# Nanobody variants against a bacterial CoA-binding domain-containing protein

Target sequence: MLIKGKSKEDKKEKVIISFIQKLGIVCLRSLEEYIKKSKIVKCYIIIPHPPHPNVINYAKNIGIVEMVFSSDFKKKIEEIKKIHSDSIIEIIDLEDFGEKNFMRDAV

Starting nanobody, numbered sequentially along the chain: EVQLVESGGGLVQPGGSLTLSCAASGFTVSSNRMAWYRQAPGKKRELVAFIGYRGKTRYMDSVKGRFTISRDNAKNSVYLQMNSLRAEDTAVYYCAADLSDIGTISWGQGTLVTVSS

Here is the predicted structure of the unmutated complex.
Amino acid sequence: MLIKGKSKEDKKEKVIISFIQKLGIVCLRSLEEYIKKSKIVKCYIIIPHPPHPNVINYAKNIGIVEMVFSSDFKKKIEEIKKIHSDSIIEIIDLEDFGEKNFMRDAV
Amino acid sequence: EVQLVESGGGLVQPGGSLTLSCAASGFTVSSNRMAWYRQAPGKKRELVAFIGYRGKTRYMDSVKGRFTISRDNAKNSVYLQMNSLRAEDTAVYYCAADLSDIGTISWGQGTLVTVSS
């Protein structure tokens, strides 16, 4: 019986670990656009403090986003990597990401 | 209390230059992401340029090398220097702030730029 078209690496779950000092709507829009074009199963946003409820509600509507509160981005990234050791992991400085991607889908 | 006031729009010939200004009050431009958007008649509003709170800048491809976004923290203001203007740059230009503490984008009233012979 042939299993066509897929290797084990093609079936690995993809996880984003992102971080930002101050989370706003523009960066969330950029992240949402990227998630829609990719096979991402989970996205973490590491942020030092809870943002305004409007930002929280926007992130909830994306569906696979989890906010993680920590001022030590590097340590928290390593903790999350251990939880997802079998996943393809993409690490994003969300401030730089928004800059890189803001013109792809103008609204 | 939050207010963005654009100025500097007008009529200019192709190849000309124009400087747009955005004076902010009620928040600090250096602590937020600031941007210029534009909207031509019958088109969707599009992001033209932005400057992050750390000072990094990015531009849409069609304006790279011609437009420069900058800020003056002492004047709490943001600028868009537009050079080598083309007819397709005709639009209403809006200053915008991504205000993390409020969780919304604040907009100015817009300033019209018309590029015509």
């Amino acid at each position: 019986m042939l299993i066509k078209g897929k290797s084990k690496e093609d079936k690995k779950e993809k996880v984003i670990i992102s971080f930002i000092q101050k989370l706003g709507i523009v960066c969330l829009r950029s992240l949402e656009e990227y998630i829609k074009k990719s096979k991402i199963v989970k996205c973490y946003i590491i942020i030092p403090h809870p943002p305004h409820p409007n930002v929280i509600n926007y992130a909830k509507n994306i569906g696979i986003v989890e906010m993680v509160f920590s001022s030590d981005f590097k340590k928290k990234i390593e903790e999350i990597k251990k939880i997802h050791s079998d996943s393809i992991i993409e690490i994003i400085d969300l401030e730089d990401f928004g800059e890189k991607n803001f013109m792809r889908d103008a609204v | 209390e939050v207010q963005l006031v654009e100025s500097g729009g007008g009529l200019v010939q192709p190849g000309g230059s124009l400087t747009l200004s955005c004076a902010a009050s009620g928040f600090t431009v250096s602590s937020n992401r600031m941007a210029w958007y534009r909207q031509a008649p019958g088109k969707k509003r599009e992001l033209v340029a932005f400057i992050g709170y750390r000072g990094k800048t990015r531009y849409m491809d069609s304006v790279k090398g011609r437009f420069t976004i900058s800020r003056d923290n002492a004047k709490n203001s943001v600028y868009l220097q537009m050079n080598s203007l083309r007819a397709e740059d005709t639009a209403v230009y809006y200053c915008a702030a991504d205000l993390s503490d409020i969780g919304t984008i604040s907009w100015g009233q817009g300033t019209l730029v018309t590029v015509s012979s």

All structures and affinity changes here come from a model's predictions, not from measurements.

## Design 1

What does Tyr53Ile + Ile102Thr do to the starting nanobody?

Prediction: The pair is expected to enhance affinity, and this design becomes the parent. In CDR2, Tyr53 rests against target Glu95, whereas Ile53 makes a backbone hydrogen bond to it. In CDR3, the smaller, polar Thr102 moves a backbone hydrogen bond from target His52 to target Asn54. Either change could account for the gain.

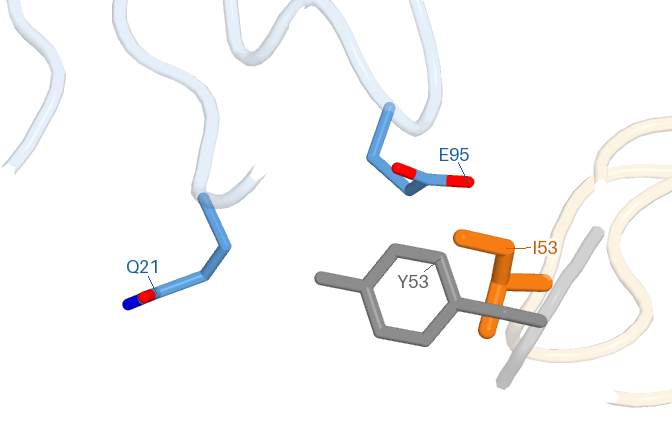
Tyr53Ile near target Gln21 and Glu95, with the old side chain gray, the new one orange and target residues blue. Here and below, any dashes link polar atoms that lie close in one sampled model; the text goes by what most predictions agree on, which may be fewer bonds.

## Design 2

How does the parent respond to Arg33Asp + Gly52Ser?

Prediction: Affinity is expected to rise, and both changes are carried forward. In CDR1, Arg33 touches target Ile20, Lys22 and Cys27 and forms a salt bridge with Glu95, while Asp33 has no lasting contact. In CDR2, Ser52 adds a hydrogen bond to target Glu95, which glycine only grazes.

The nanobody shifts: its Arg54 trades salt bridges with target Asp93 and Asp96 for one with Glu95, its Phe50 meets target Cys27, and its Lys56 reaches target Glu95 as Ile53 loses its bond there. The benefit may lie in this whole rearrangement.

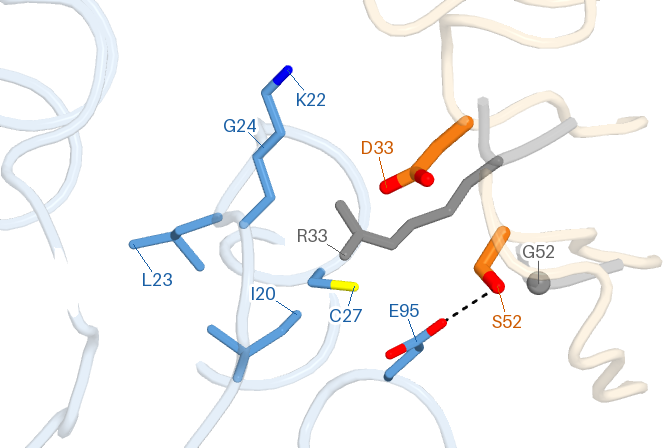
Arg33Asp + Gly52Ser with target Ile20, Lys22, Cys27 and Glu95.

## Design 3

What follows from Ser52Gly + Gly103Asn?

Prediction: A large loss of affinity is expected, so the parent stays. Glycine removes the serine hydroxyl beside target Glu95, and asparagine adds bulk where CDR3 Gly103 skims target Ile25, His52, Asn54 and Val55. No reliable binding arrangement emerges to show which matters more.

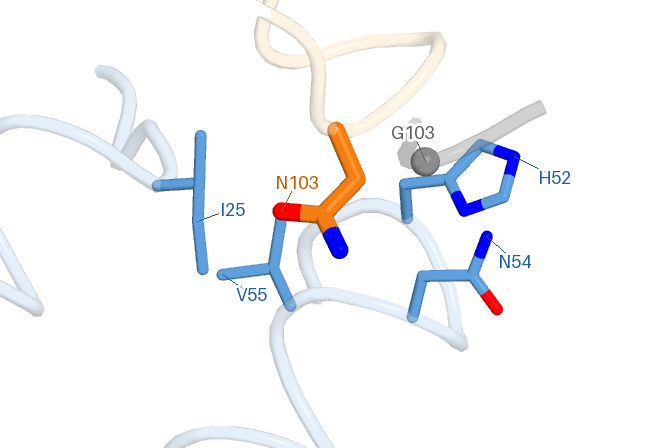
Gly103Asn beside target Ile25, His52, Asn54 and Val55.

## Design 4

How does Thr102Tyr + Gly103Met in CDR3 fare?

Prediction: It is expected to reduce affinity sharply and is not kept. In the parent, Thr102 makes a backbone hydrogen bond to target Asn54, with Gly103 close to the same surface. Two large side chains may crowd this approach, though the modelled complex is too uncertain to confirm that.

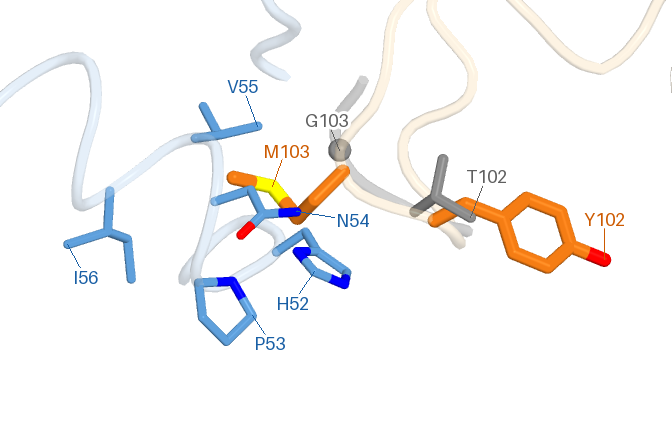
Thr102Tyr + Gly103Met laid onto the parent's pose, near target His52, Pro53, Asn54 and Val55.

## Design 5

What is the effect of Ser52Gly + Gly103Ala?

Prediction: Expected affinity falls far below the parent's. Gly52 gives up the hydrogen bond to target Glu95, and the binder's Asp33 now lies near that like charge. Ala103 gains contact with target His52, but Thr102 loses its bond to target Asn54 and Ile105 leaves target Arg29. A restored backbone bond from Ile53 to target Glu95 does not compensate. Charge repulsion and a disturbed CDR3 may both contribute.

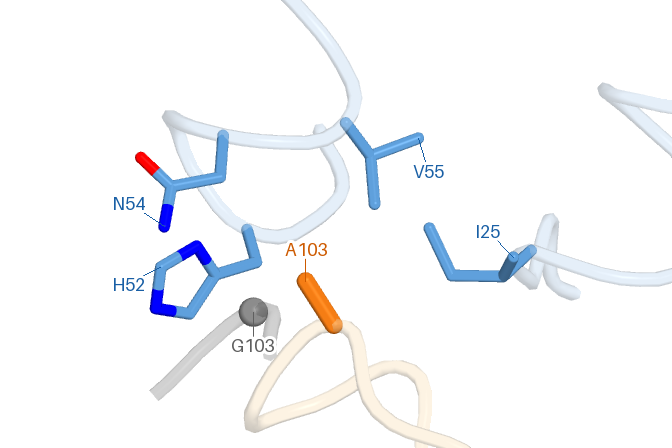
Gly103Ala with target Ile25, His52, Asn54 and Val55.

## Design 6

What happens with Gly103Tyr alone?

Prediction: This single change is expected to reduce affinity greatly, leaving the parent in place. Glycine only brushes target Ile25, His52, Asn54 and Val55, yet with tyrosine the model cannot place the nanobody reliably. The position probably needs glycine's small size or its backbone freedom, so sparse contact need not mean spare room.

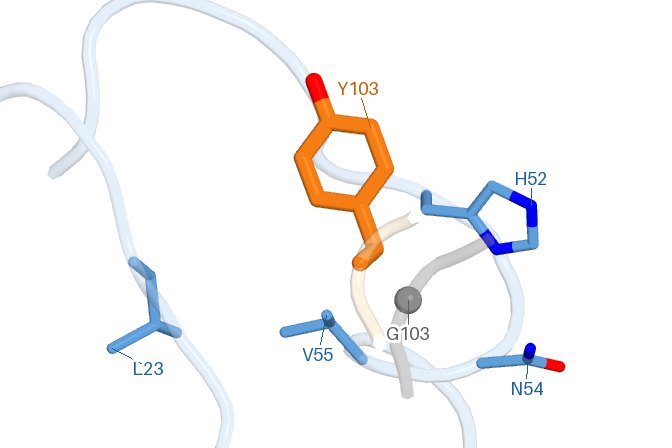
Gly103Tyr near target Leu23, His52, Asn54 and Val55.

## Design 7

How does Phe50Arg + Arg54Ser in CDR2 compare with the parent?

Prediction: Lower affinity is expected, and neither change is kept. Phe50 lies against target Val26 and Cys27; Arg50 retains the first contact, loses the second and bonds to the backbone of target Phe97. Ser54 replaces the salt bridge to target Glu95 with a hydrogen bond. The new bonds seem a poor exchange for nonpolar packing and charge pairing.

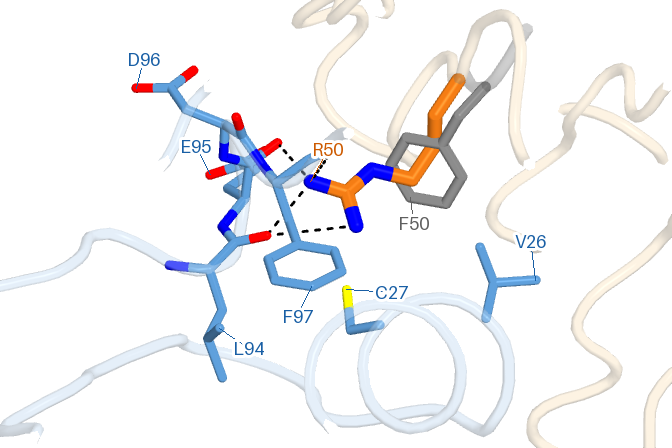
Phe50Arg among target Val26, Cys27, Glu95 and Phe97.

## Design 8

What comes of Asp98Leu + Ile105Ala in CDR3?

Prediction: The pair is expected to reduce affinity severely. The parent's Asp98 sits against target Gly24, Ile25 and Val26 and hydrogen bonds to the backbone of the last two, which a leucine side chain cannot do. Alanine shortens Ile105, which covers target Ile25, Val26 and Arg29. Both losses are plausible causes, but the variant has no dependable structure.

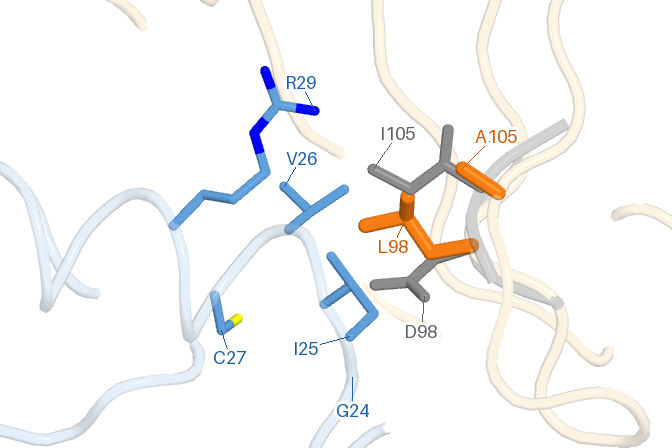
Asp98Leu + Ile105Ala overlaid on the parent's pose, with target Gly24, Ile25, Val26 and Arg29.

## Design 9

Where does Asp98Gly + Thr104Met leave the nanobody?

Prediction: It is expected to bind more weakly than the parent. Gly98 loses the hydrogen bonds to target Ile25 and Val26, while Met104 leans on target Asn54, which threonine hardly reaches. The nanobody also shifts, breaking the salt bridge from its Arg54 to target Glu95. The added packing apparently cannot offset the lost polar contacts.

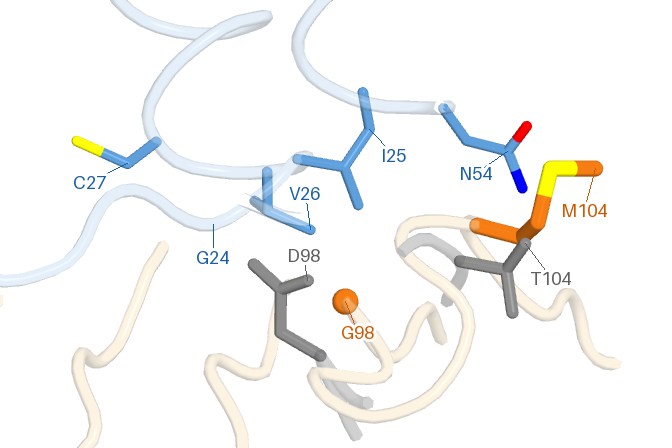
Asp98Gly + Thr104Met beside target Gly24, Ile25, Val26 and Asn54.

## Design 10

What does Asp98Ile do on its own?

Prediction: A steep drop in affinity is expected, with no trustworthy placement of the binder. Target Ile25 and Val26 begin a helix, where exposed backbone NH groups typically welcome a carboxylate such as the parent's Asp98. Isoleucine matches their greasy side chains but cannot accept those hydrogen bonds, which likely explains the loss.

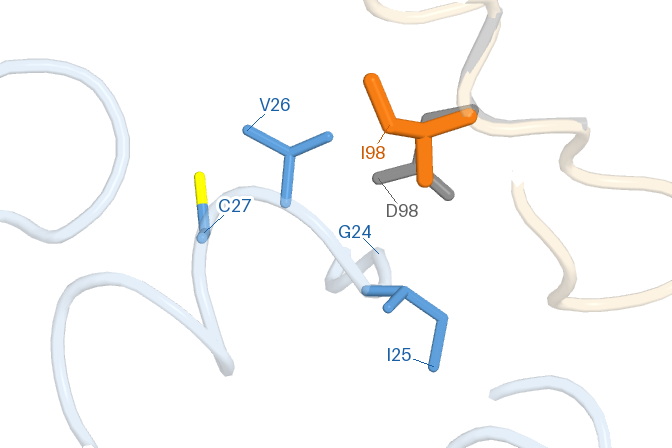
Asp98Ile laid onto the parent's pose, next to target Gly24, Ile25, Val26 and Cys27.

## Design 11

How does Gly103Glu affect binding?

Prediction: It is expected to reduce affinity by a wide margin. Glutamate brings length and charge to a spot where glycine lightly meets target His52, Asn54 and Val55. Crowding is a reasonable inference, although the variant's contacts cannot be assigned with confidence.

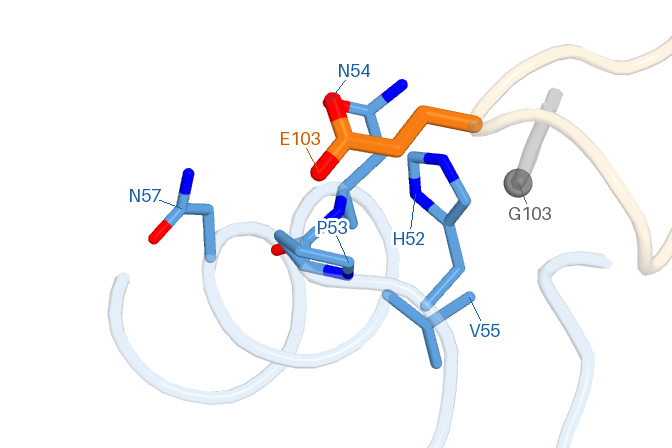
Gly103Glu superimposed on the parent's pose, near target His52, Asn54, Val55 and Asn57.

## Design 12

What results from Lys56Trp + Asp98Met?

Prediction: Much weaker binding is expected, and the parent stands. Tryptophan cannot reproduce the salt bridge from CDR2 Lys56 to target Asp93, and methionine lacks the carboxylate that holds the backbone of target Ile25 and Val26. The complex is poorly defined, and the cost of Lys56Trp alone is unknown.

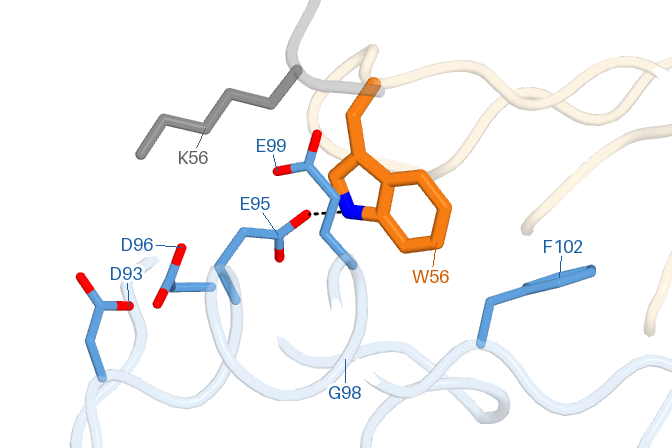
Lys56Trp with target Asp93, Glu95, Asp96 and Glu99.

## Design 13

How does Arg54Ile + Asp98Leu turn out?

Prediction: This pair is expected to reduce affinity heavily. Nonpolar side chains replace both Arg54, which pairs with target Glu95, and Asp98, which bonds to target Ile25 and Val26. The model settles on no convincing complex. Given Asp98Ile, the change at 98 may be enough to explain the result.

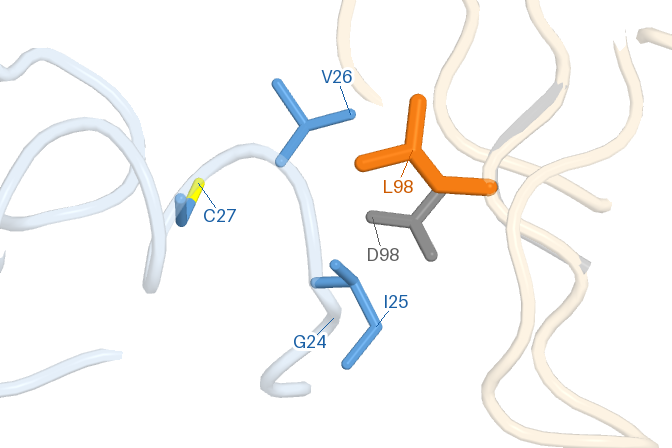
Asp98Leu placed on the parent's pose, beside target Gly24, Ile25, Val26 and Cys27.

## Design 14

What happens when Ile53Tyr restores the starting residue in CDR2?

Prediction: The change is expected to enhance affinity, making this the new parent. Ile53 scarcely reaches target Lys22, whereas tyrosine packs against it, as an aromatic ring can along lysine's hydrocarbon stem. The binder's Ser31 regains a backbone hydrogen bond to target Lys22, and its Lys56 gains contact with target Asp96. Tyr53 meets target Glu95 in the starting design, so its value probably depends on how the nanobody sits.

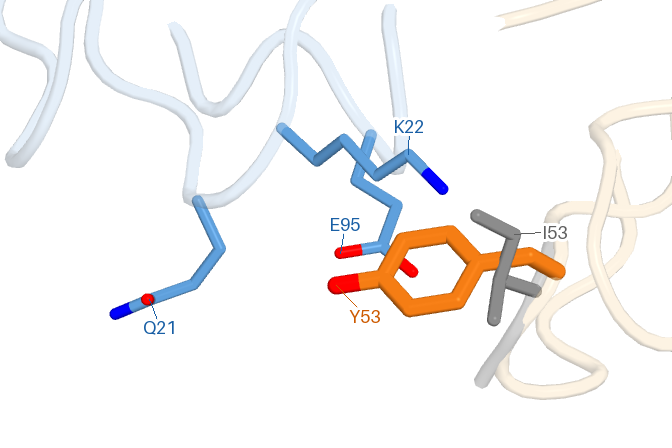
Ile53Tyr near target Gln21, Lys22 and Glu95.

## Design 15

What does Gly103Leu do in this parent?

Prediction: Affinity is expected to fall sharply, so glycine stays. Leucine might seem to suit target Ile25 and Val55, which Gly103 just grazes, but no credible binding arrangement results. As with tyrosine and glutamate, limited space or loop geometry seems to outweigh side-chain chemistry.

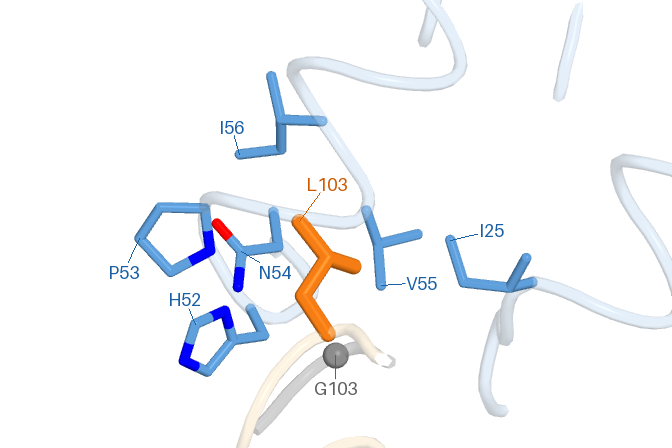
Gly103Leu laid onto the parent's pose, among target Ile25, His52, Asn54 and Val55.

## Design 16

How does the nanobody fare with Gly103Tyr + Ile105Trp?

Prediction: The pair is expected to reduce affinity greatly and is not kept. Large rings replace Gly103, near target His52 and Asn54, and Ile105, which rests on target Ile25 and Val26. The resulting structure is uncertain. Gly103Tyr is already damaging alone in an earlier parent, so little can be concluded about tryptophan.

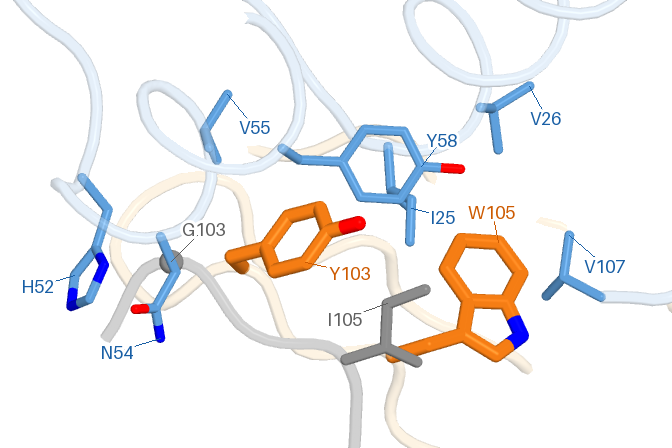
Gly103Tyr + Ile105Trp with target Ile25, Val26, His52, Asn54 and Tyr58.

## What does this target want from a binder?

Design 14 is the best overall, with predicted affinity far above that of the starting nanobody. It carries Arg33Asp + Gly52Ser + Ile102Thr.

Final sequence: EVQLVESGGGLVQPGGSLTLSCAASGFTVSSNDMAWYRQAPGKKRELVAFISYRGKTRYMDSVKGRFTISRDNAKNSVYLQMNSLRAEDTAVYYCAADLSDTGTISWGQGTLVTVSS

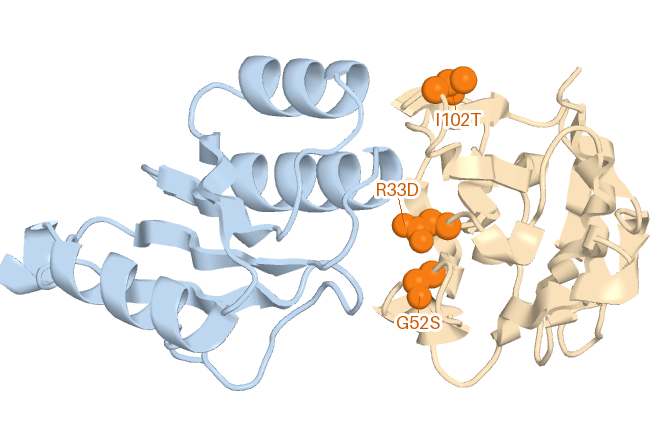
The whole final complex, with the target pale blue, the binder pale orange and side chains that differ from the start as orange spheres.

In CDR3, the predictions favor Asp98 to hydrogen bond with the helix start at target Ile25 and Val26, and Gly103 where the loop passes target His52 and Asn54. Thr102 makes backbone hydrogen bonds to those last two. The binder's nonpolar Leu47, Phe50 and Ile105 cover target Ile25 to Cys27.

In CDR2, they favor hydrogen bond donors and positive charges facing the target's acidic loop: Ser52 and Arg54 at target Glu95, and Lys56 at target Asp93. These are only changed alongside other positions, so their individual worth is less certain. The aromatic Tyr53 against target Lys22 is supported by a single change.

The predictions argue against adding a side chain at binder position 103, replacing Asp98 with a nonpolar residue or glycine, and combinations that remove the salt bridges to the acidic loop.